User: Here are the sequences.
The target, a bacterial secondary thiamine-phosphate synthase enzyme: MKSILSRQGIETARDSEVIDITDVVKSVVAESGVQDGVVYVTTMHTTTGIMVNEGLTDVEDDILSMLERVSPEIGDYRHQRFLPSDGQMAVNSISHQRSHLTGIQVVFPIVNGSMVMGGRQTIYFAEFDGPLYREYVVHILGV
The starting antibody Fv: VH: EVQLQESGPSLVKPSQTLSLTCSVTGDSVSESMWSWIRKFPGNKLEYMGYIRGKDKTFYHPSLKSRISITRDTSKNQYYLQLNSVTTEDTATYYCARGFNDYWGQGTSVTVSS VL: DIVLTQSPATLSVTPGDSVSLSCRASQSVDHLLHWYQQKSHESPRLLIKYATERMSGIPSRFSGSGSGTDFTLSINSVETEDFGMYFCQQSYTDPYTFGGGTKLEIK

In silico complex, binder last:
């Protein structure tokens, strides 16, 4: 039984975005030499997420718009660092909420050295409080 | 290609406010992270702070009471204001993008009577 | 604040020599340590990010190593254009800090 952990750095560019990391994950799996097992993809931050969805720009935009509606930029949040009179400085409560809704991890089987994925599945690193340097881990267990 | 250019006064009197502008081409100041860094006589570098995302700022604790970093997306510029300057603020000031992969040419500022 | 101590302060070499520049952090910065070059009358130039990742366009004679508290910038066979100041910088925790620099000069 092998346990292979690969730390991945990513420099995000926008306040909110989703970044296709599918090819990076596939490369880590291929380089591991694991033939049968599982891969876990997990963010290391509470203001980011890992998700799987269809790799189309329209879908990506709709998901980000949905998160804005559920966790709107302007709200009365206990996790605030500034008084309203000091400004409308962004606080990161919405980023934590969006992370909570998105989730921090996805898992895929590995069979015969390849990930088992549906044809329309794209693995995303989701940034909700960027731009920042971020890390996620690709953890592979198997034989 | 991303380019940054600092502009502002080269001489400021003690107790006045230092105001600098960074003009950006090839990228939008509404995206990314935008920093101010200064180099003192004697080659000491100080990371002064940044503005990122939706006007989220970070300021060096020693400067927090007198520094402000803002931006104007219509002009594609961002700004440094440093209040109540002293001769210890004499330095070359740089603007830089994001993870410091692009820098302006720097502007020399002297604080003197 | 995390203090970065660079040594030596000055390094005098002949072109063709191989050199190592040291940066020591007062506490762990993991891999979040970066190296810059600054030649006279120029802006700093990012050489190595995240301890080991050489930036595009940087010659392969530059390499970085280390993690945690001890970091090294190596220059294999120094060329005349390499003379100048070298700074390390951490981005592990706010405030970001720079080392005091190493001057690489001709012997």
């Amino acid at each position: 039984m092998k346990s292979i952990l690969s730390r991945q750095g990513i420099e995000t560019a926008r306040d909110s975005e989703v970044i296709d990391i599918t090819d990076v994950v596939k490369s880590v799996v291929a380089e591991s030499g694991v033939q049968d097992g599982v891969v876990y993809v997990t963010t290391m931050h509470t203001t980011t997420g890992i998700m799987v969805n269809e790799g189309l720009t329209d879908v990506e935009d709709d998901i980000l718009s949905m998160l804005e509606r559920v966790s709107p930029e302007i709200g009365d949040y206990r996790h605030q660092r500034f008084l309203p009179s000091d400004g409308q400085m962004a606080v990161n409560s919405i980023s934590h909420q969006r992370s909570h809704l998105t989730g921090i991890q996805v898992v895929f089987p590995i069979v015969n050295g390849s990930m088992v994925m549906g044809g329309r599945q794209t693995i995303y690193f989701a940034e909700f409080d960027g731009p920042l340097y971020r890390e996620y881990v690709v953890h592979i267990l198997g034989v | 290609e991303v380019q940054l250019q600092e502009s502002g006064p080269s001489l400021v009197k003690p107790s006045q406010t230092l105001s600098l502008t960074c003009s950006v081409t090839g990228d939008s100041v509404s995206e990314s992270m935008w920093s101010w860094i200064r180099k003192f006589p004697g080659n000491k570098l100080e990371y002064m702070g940044y503005i990122r995302g939706k006007d989220k700022t970070f300021y060096h604790p020693s400067l927090k009471s007198r520094i402000s970093i803002t931006r104007d997306t219509s002009k594609n510029q961002y700004y440094l204001q440093l209040n109540s300057v002293t001769t210890e603020d004499t330095a070359t000031y740089y603007c830089a993008r994001g993870f410091n992969d692009y820098w302006g040419q720097g502007t020399s500022v002297t604080v003197s009577s | 604040d995390i203090v970065l101590t660079q040594s030596p302060a000055t390094l005098s070499v002949t072109p063709g020599d191989s050199v190592s520049l040291s940066c020591r952090a007062s506490q762990s910065v993991d891999h979040l340590l970066h190296w810059y070059q600054q030649k006279s009358h120029e802006s700093p130039r990012l050489l190595i990010k995240y301890a080991t990742e050489r930036m595009s366009g940087i010659p392969s004679r530059f390499s970085g190593s280390g993690s945690g508290t001890d970091f090294t910038l190596s220059i294999n066979s120094v060329e005349t254009e390499d003379f100048g100041m070298y700074f390390c910088q951490q981005s592990y925790t706010d405030p970001y800090t720079f080392g005091g620099g190493t001057k690489l000069e001709i012997k």
Where do they meet?

Model: The target offers a strand and loop from Arg7 to Asp15, a loop and strand from Asp129 to Glu135, and Glu73. Antibody residues are marked HC (heavy chain) or LC (light chain) and numbered sequentially along each chain; unmarked residues are the target's. All structures and binding effects here are computed and would need checking by experiment.

User: HC Ser32, in CDR-H1, has a backbone-to-backbone hydrogen bond with Ala13. LC Asp30, in CDR-L1, salt-bridges Arg7 but lies near acidic Glu135. Would HC S32H + LC D30E bind any differently from the template, the best design so far?

Model: No, predicted binding is essentially unchanged, so the template stays. HC His32 keeps the bond, which needs no particular side chain. LC Glu30 loses the Arg7 bridge and still puts negative charge near Glu135.

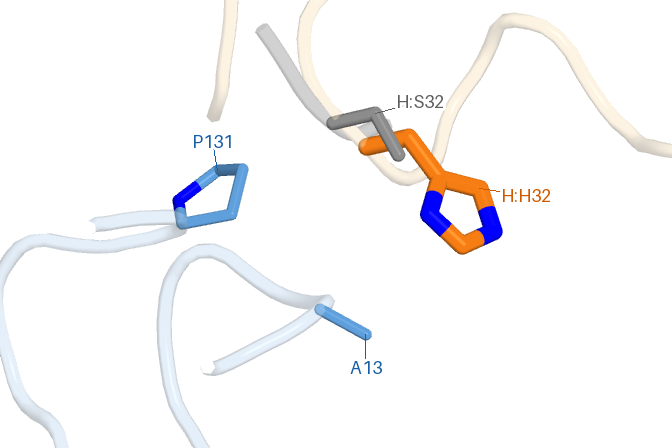
HC S32H beside Ala13 and Pro131, with the old side chain gray, the new one orange and target residues blue. Each close-up shows one of several predicted models, with close polar atoms joined by dashes; the text follows the consensus of the predictions, so the two can differ.

User: In CDR-H2, HC Arg52 salt-bridges Asp129, hydrogen-bonds to the backbone of Asp129 and Gly130, and rests against Leu132. HC Thr57 has no steady contact. Would HC R52V + T57F mature affinity?

Model: No, predicted affinity erodes sharply, and no reliable bound arrangement emerges. Valine has neither arginine's charge nor its hydrogen-bond donors, a likely cause, though HC Phe57 could contribute.

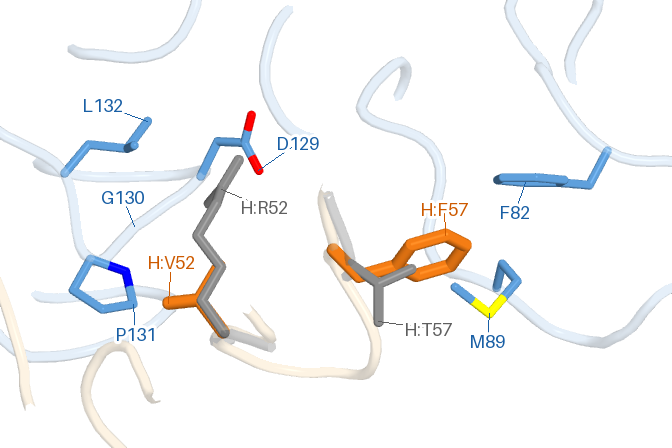
HC R52V + T57F laid onto the template's pose, near Phe82, Met89 and Asp129 to Leu132.

User: HC Lys56, like HC Arg52, salt-bridges Asp129. Judge HC R52H + K56H: does binding drop?

Model: Yes, it is predicted to drop steeply, with the antibody's placement uncertain. Histidine is shorter and mostly neutral, so Asp129 probably loses its charged partners.

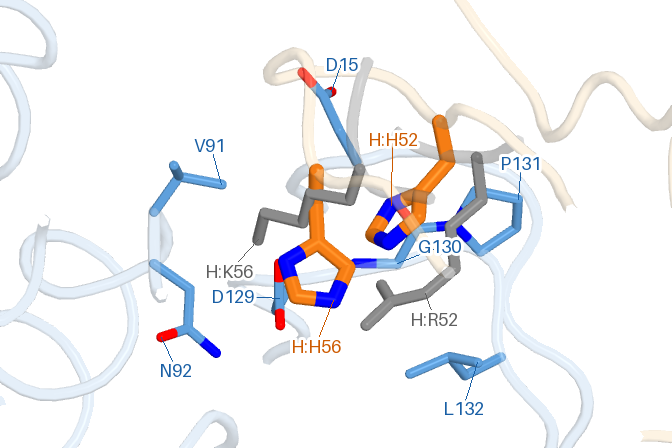
HC R52H + K56H with Asp15, Val91 and Asp129 to Leu132.

User: At those same partners of Asp129, does HC R52H + K56E improve or worsen binding?

Model: It greatly worsens predicted binding, again without a trustworthy pose. Besides the loss of arginine, glutamate would likely repel Asp129.

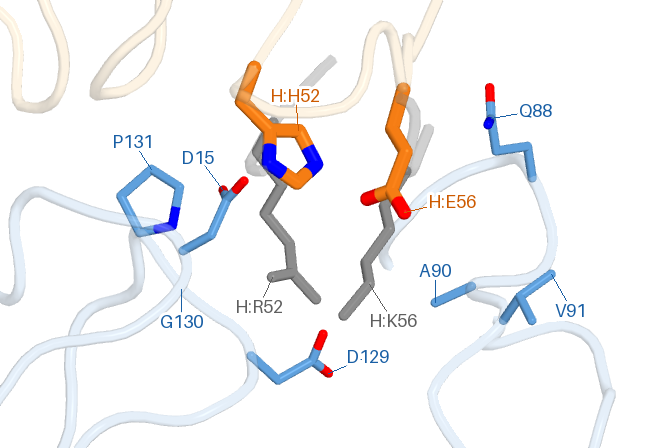
HC R52H + K56E with Asp15, Val91 and Asp129 to Pro131.

User: HC Phe99, in CDR-H3, lies against Glu11, Leu132 and Tyr133. Would HC K56L + F99W, which also replaces the lysine bridging Asp129, change binding?

Model: Yes, it is expected to bind more weakly. HC Leu56 only grazes Met89, Val91 and Asp129. HC Trp99 keeps Glu11 and Leu132 but loses Tyr133, and HC Lys54 comes away from Asp15. The missing salt bridge or the larger ring could be responsible.

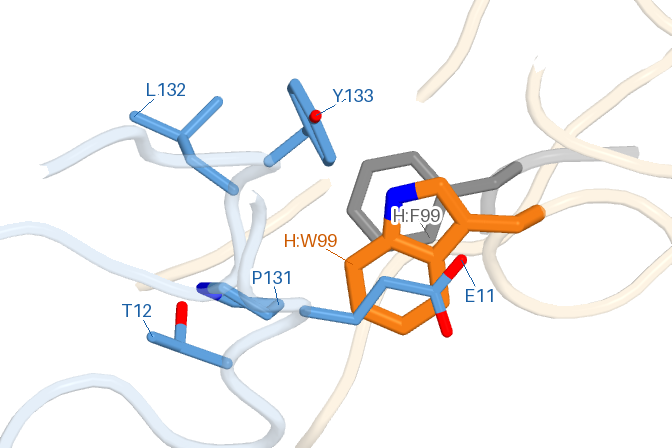
HC F99W with Glu11, Thr12 and Pro131 to Tyr133.

User: LC Tyr50, in CDR-L2, hydrogen-bonds to Glu11 and sits against it and Tyr133. Is HC R52K + LC Y50D, which also alters the arginine at Asp129, an affinity-maturing change?

Model: No, computed affinity falls a long way, and the complex has no dependable geometry. Lysine keeps the charge but lacks arginine's broad hydrogen-bonding head, while aspartate probably sits badly beside Glu11.

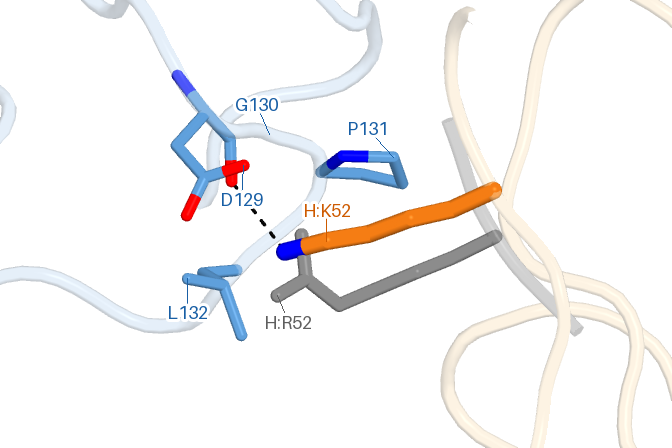
HC R52K with Asp129, Gly130, Pro131 and Leu132.

User: Judge HC R52K + LC D30I, replacing the partners of Asp129 and Arg7. Does binding drop?

Model: Yes, the predicted drop is large, and the pose is again unresolved. Every mutant lacking HC Arg52 has fared this way, whatever its other mutation. That suggests the arginine's hold on the loop backbone matters along with its charge, although it is never changed alone.

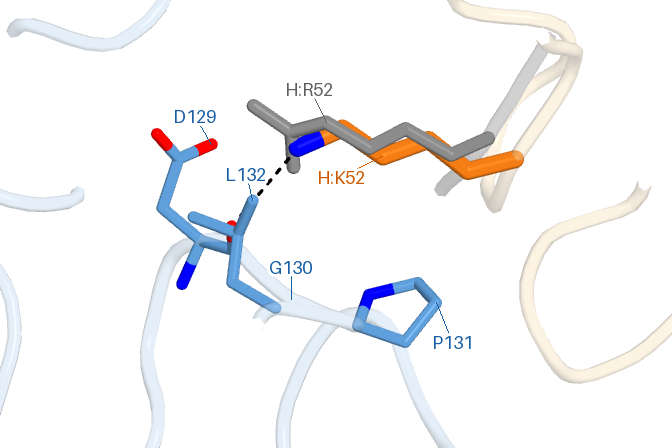
HC R52K beside the target loop from Asp129 to Leu132.

User: Back to HC Ser32, bonded to Ala13, and LC Asp30, between Arg7 and Glu135. Does HC S32G + LC D30N improve or worsen binding?

Model: It improves predicted binding, and this mutant becomes the template. HC Gly32 only brushes Ala13 and Pro131, and LC Asn30 has no steady contact, so their contacts don't explain the gain. Removing negative charge near Glu135 may help, as may glycine's backbone freedom.

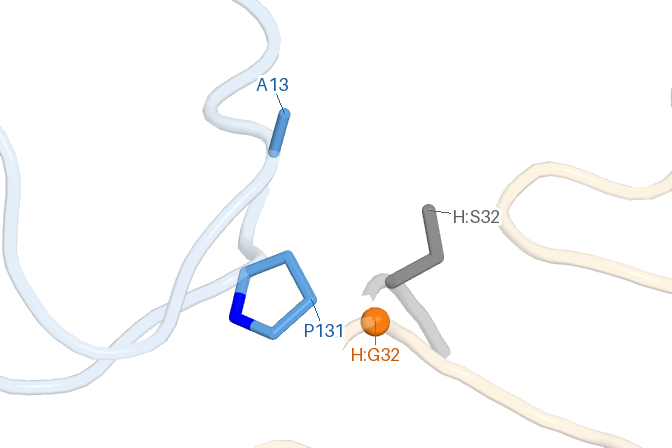
HC S32G with Ala13 and Pro131.

User: HC Gly32 now skims Ala13 and Pro131, and LC Tyr50 still meets Glu11 and Tyr133. Would HC G32W + LC Y50R bind differently from this template?

Model: Yes, far more weakly in the prediction. HC Trp32 presses on Ala13 and restores the backbone bond. LC Arg50 meets Gly9 and salt-bridges Glu11, but leaves Tyr133. Other contacts form, while HC Glu31 and LC His31 lose hydrogen bonds to Asp15 and Tyr133. A salt bridge may be a poor trade for the aromatic ring, or HC Trp32 may be too bulky.

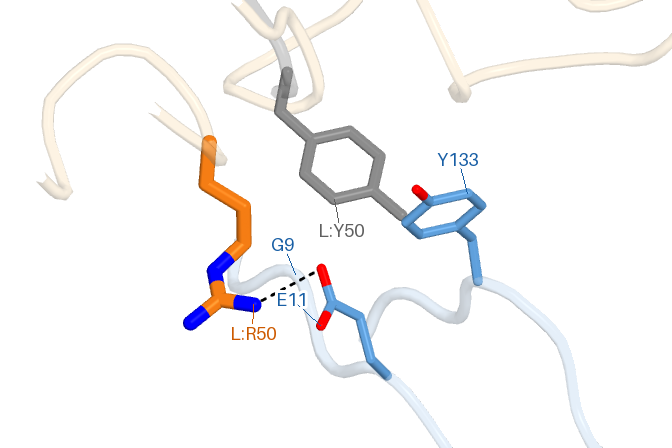
LC Y50R with Gly9, Glu11 and Tyr133.

User: Framework residue LC Lys49 salt-bridges Glu11, which HC Phe99 touches along with Leu132 and Tyr133. Would HC F99D + LC K49H mature affinity?

Model: No, modelled affinity erodes badly, and no convincing complex forms. Glu11 presumably loses a positive partner and gains a negative neighbor, while Leu132 and Tyr133 lose hydrophobic cover.

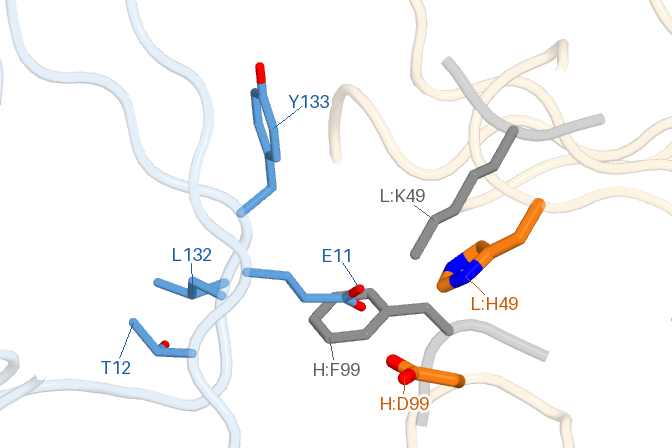
HC F99D + LC K49H with Glu11, Thr12, Leu132 and Tyr133.

User: HC Phe99 and LC Tyr50 both contact Glu11 and Tyr133. Judge HC F99H + LC Y50K: does binding drop?

Model: Yes, predicted binding drops heavily. HC His99 keeps phenylalanine's neighbors, but LC Lys50 makes only glancing contact with Gly9, Ile10 and Glu11. Some contacts appear elsewhere, and the HC Glu31 and LC His31 bonds go again. Despite Glu11's charge, this patch seems to prefer broad, largely nonpolar rings.

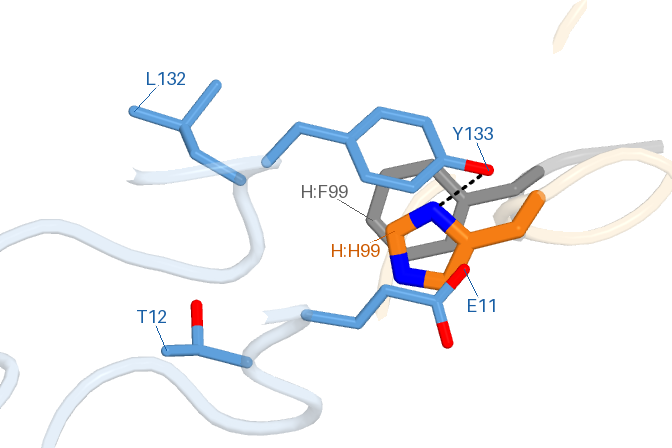
HC F99H with Glu11, Thr12, Leu132 and Tyr133.

User: LC Leu32 touches Tyr133, as does LC Tyr50, which also bonds to Glu11. Does LC L32V + Y50I improve or worsen binding?

Model: It worsens it, by the prediction. Both new side chains reach Tyr133, and LC Ile50 touches Glu11 but cannot hydrogen-bond to it. LC Asn30 gains a bond to Glu135, while HC Glu31 loses its bond to Asp15. Smaller aliphatic groups probably cover this surface less well.

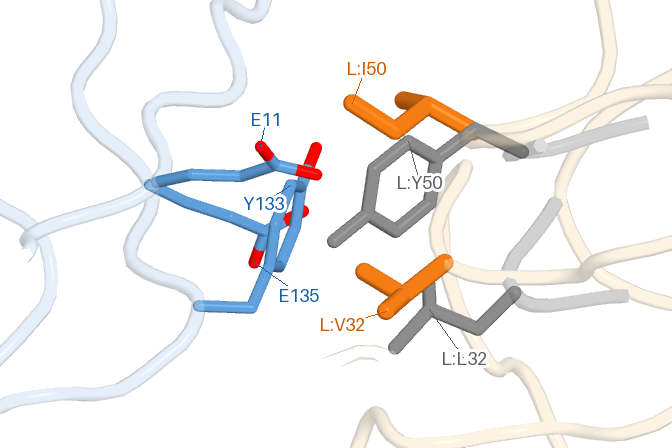
LC L32V + Y50I with Glu11, Tyr133 and Glu135.

User: In this template HC Glu31 hydrogen-bonds to the Asp15 backbone, and HC Asn100 has no steady contact. Would HC E31S + N100L bind any differently?

Model: Yes, the computed binding is weaker. HC Ser31 just brushes Arg14, HC Leu100 finds no lasting partner, and HC Lys54 and HC Lys56 both lose Asp15. Serine may be too short to steady that loop, though an indirect effect of the leucine is possible.

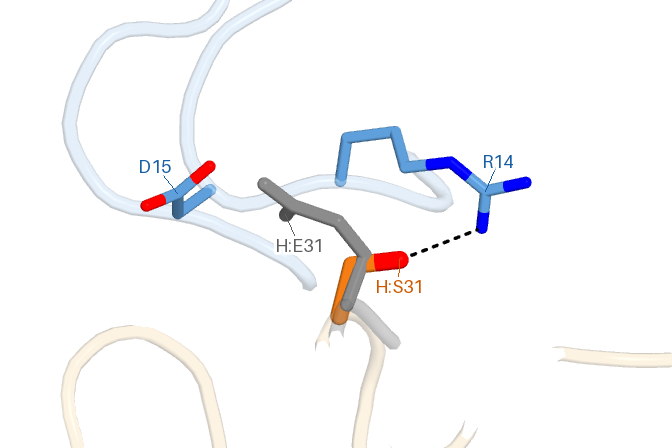
HC E31S with Arg14 and Asp15.

User: HC Phe99 lies on Glu11, Leu132 and Tyr133, and LC Leu32 on Tyr133. Would HC F99Y + LC L32W count as affinity-maturing?

Model: No, predicted affinity erodes severely. Yet HC Tyr99 adds hydrogen bonds to the Thr12 and Leu132 backbone, and LC Trp32 spreads over Gly9 and Tyr133 to Glu135. Other packing grows too, although LC His31 loses its Tyr133 bond. The contacts don't explain this result; crowding or the cost of burying a hydroxyl might.

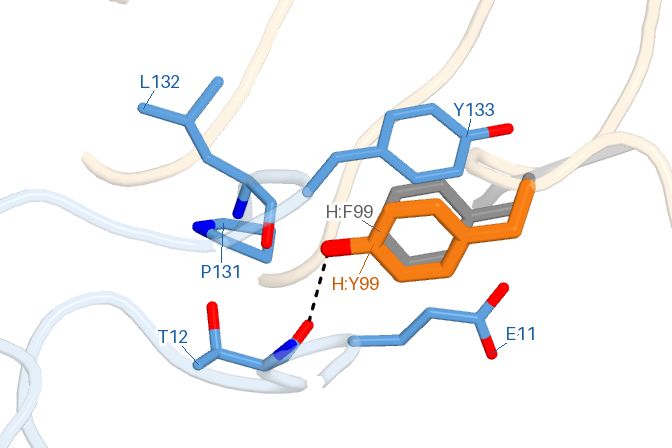
HC F99Y with Glu11, Thr12 and Pro131 to Tyr133.

User: HC Gly53 lightly touches Asp15, Gly130 and Pro131, while LC Tyr50 bonds to Glu11 and meets Tyr133. Judge HC G53P + LC Y50W: does binding drop?

Model: No, predicted binding climbs, making this the template. HC Pro53 settles against Asp15 and Pro131. LC Trp50 still hydrogen-bonds to Glu11 and covers Gly9, Ile10, Glu11 and Tyr133.

The pose shifts: HC Met33 reaches Leu132, HC Phe99 reaches Thr12, and HC Lys54 salt-bridges Asp15. HC Glu31 loses its Asp15 bond, and LC His31 and LC Leu32 release Tyr133. Tryptophan plausibly offers a wider ring while keeping a hydrogen-bond donor, and proline may stiffen CDR-H2, but their shares cannot be separated.

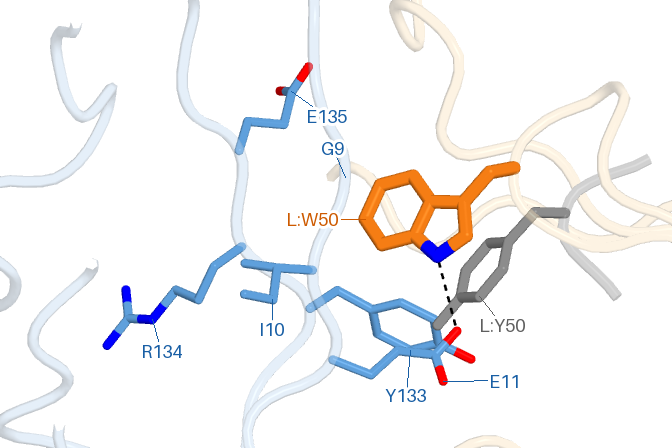
LC Y50W with Gly9 to Glu11 and Tyr133 to Glu135.

User: HC Gly98 grazes Tyr133. LC His31 now lies against Arg7 and Glu135, hydrogen-bonding to Glu135 and the Gly9 backbone. Does HC G98L + LC H31Y improve or worsen binding?

Model: It worsens predicted binding greatly, leaving no credible pose. Leucine may crowd Tyr133 or distort CDR-H3, and tyrosine probably cannot reproduce histidine's hydrogen bonds.

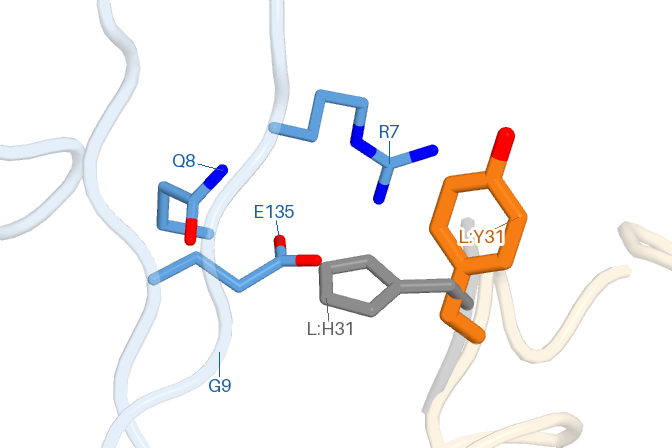
LC H31Y with Arg7, Gln8, Gly9 and Glu135.

User: Which design comes out best overall?

Model: The one carrying HC S32G + G53P and LC D30N + Y50W. It is predicted to bind better than the starting antibody, with a confidently modelled interface.
Its sequence: VH: EVQLQESGPSLVKPSQTLSLTCSVTGDSVSEGMWSWIRKFPGNKLEYMGYIRPKDKTFYHPSLKSRISITRDTSKNQYYLQLNSVTTEDTATYYCARGFNDYWGQGTSVTVSS VL: DIVLTQSPATLSVTPGDSVSLSCRASQSVNHLLHWYQQKSHESPRLLIKWATERMSGIPSRFSGSGSGTDFTLSINSVETEDFGMYFCQQSYTDPYTFGGGTKLEIK

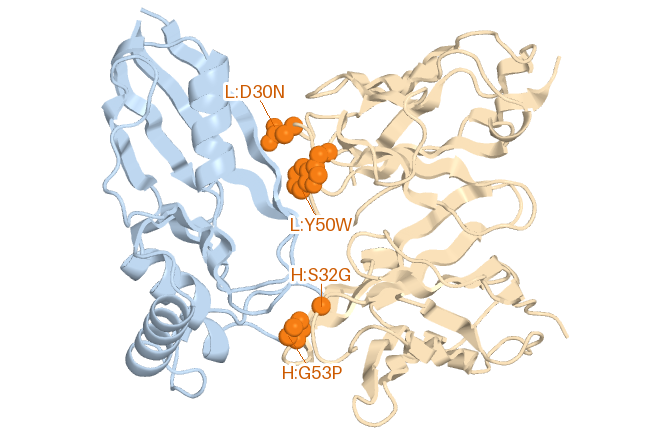
The whole final complex, with the target pale blue, the antibody pale orange and side chains that differ from the start as orange spheres.

User: What does this target want from a binder?

Model: The predictions favor positive charge facing its acidic residues: HC Arg52 at Asp129 and its backbone, HC Lys54 and HC Lys56 toward Asp15, Glu73 and Asp129, and LC Lys49 at Glu11. They favor aromatic cover around Glu11 and Tyr133, with phenylalanine at HC 99 and a large hydrogen-bonding ring at LC 50, tryptophan faring best. Near Glu135 they favor neutral polar residues, LC Asn30 and LC His31. Compact residues appear to suit the rest, with glycine at HC 32 and HC 98 and proline at HC 53.

They disfavor replacing HC Arg52, even with lysine, or HC Phe99, even with another ring. They also weigh against acids beside Glu11 or Asp129, charged or aliphatic residues at LC 50, and adding bulk just to gain contacts. Since every mutant carries paired mutations, these preferences for individual positions remain inferences.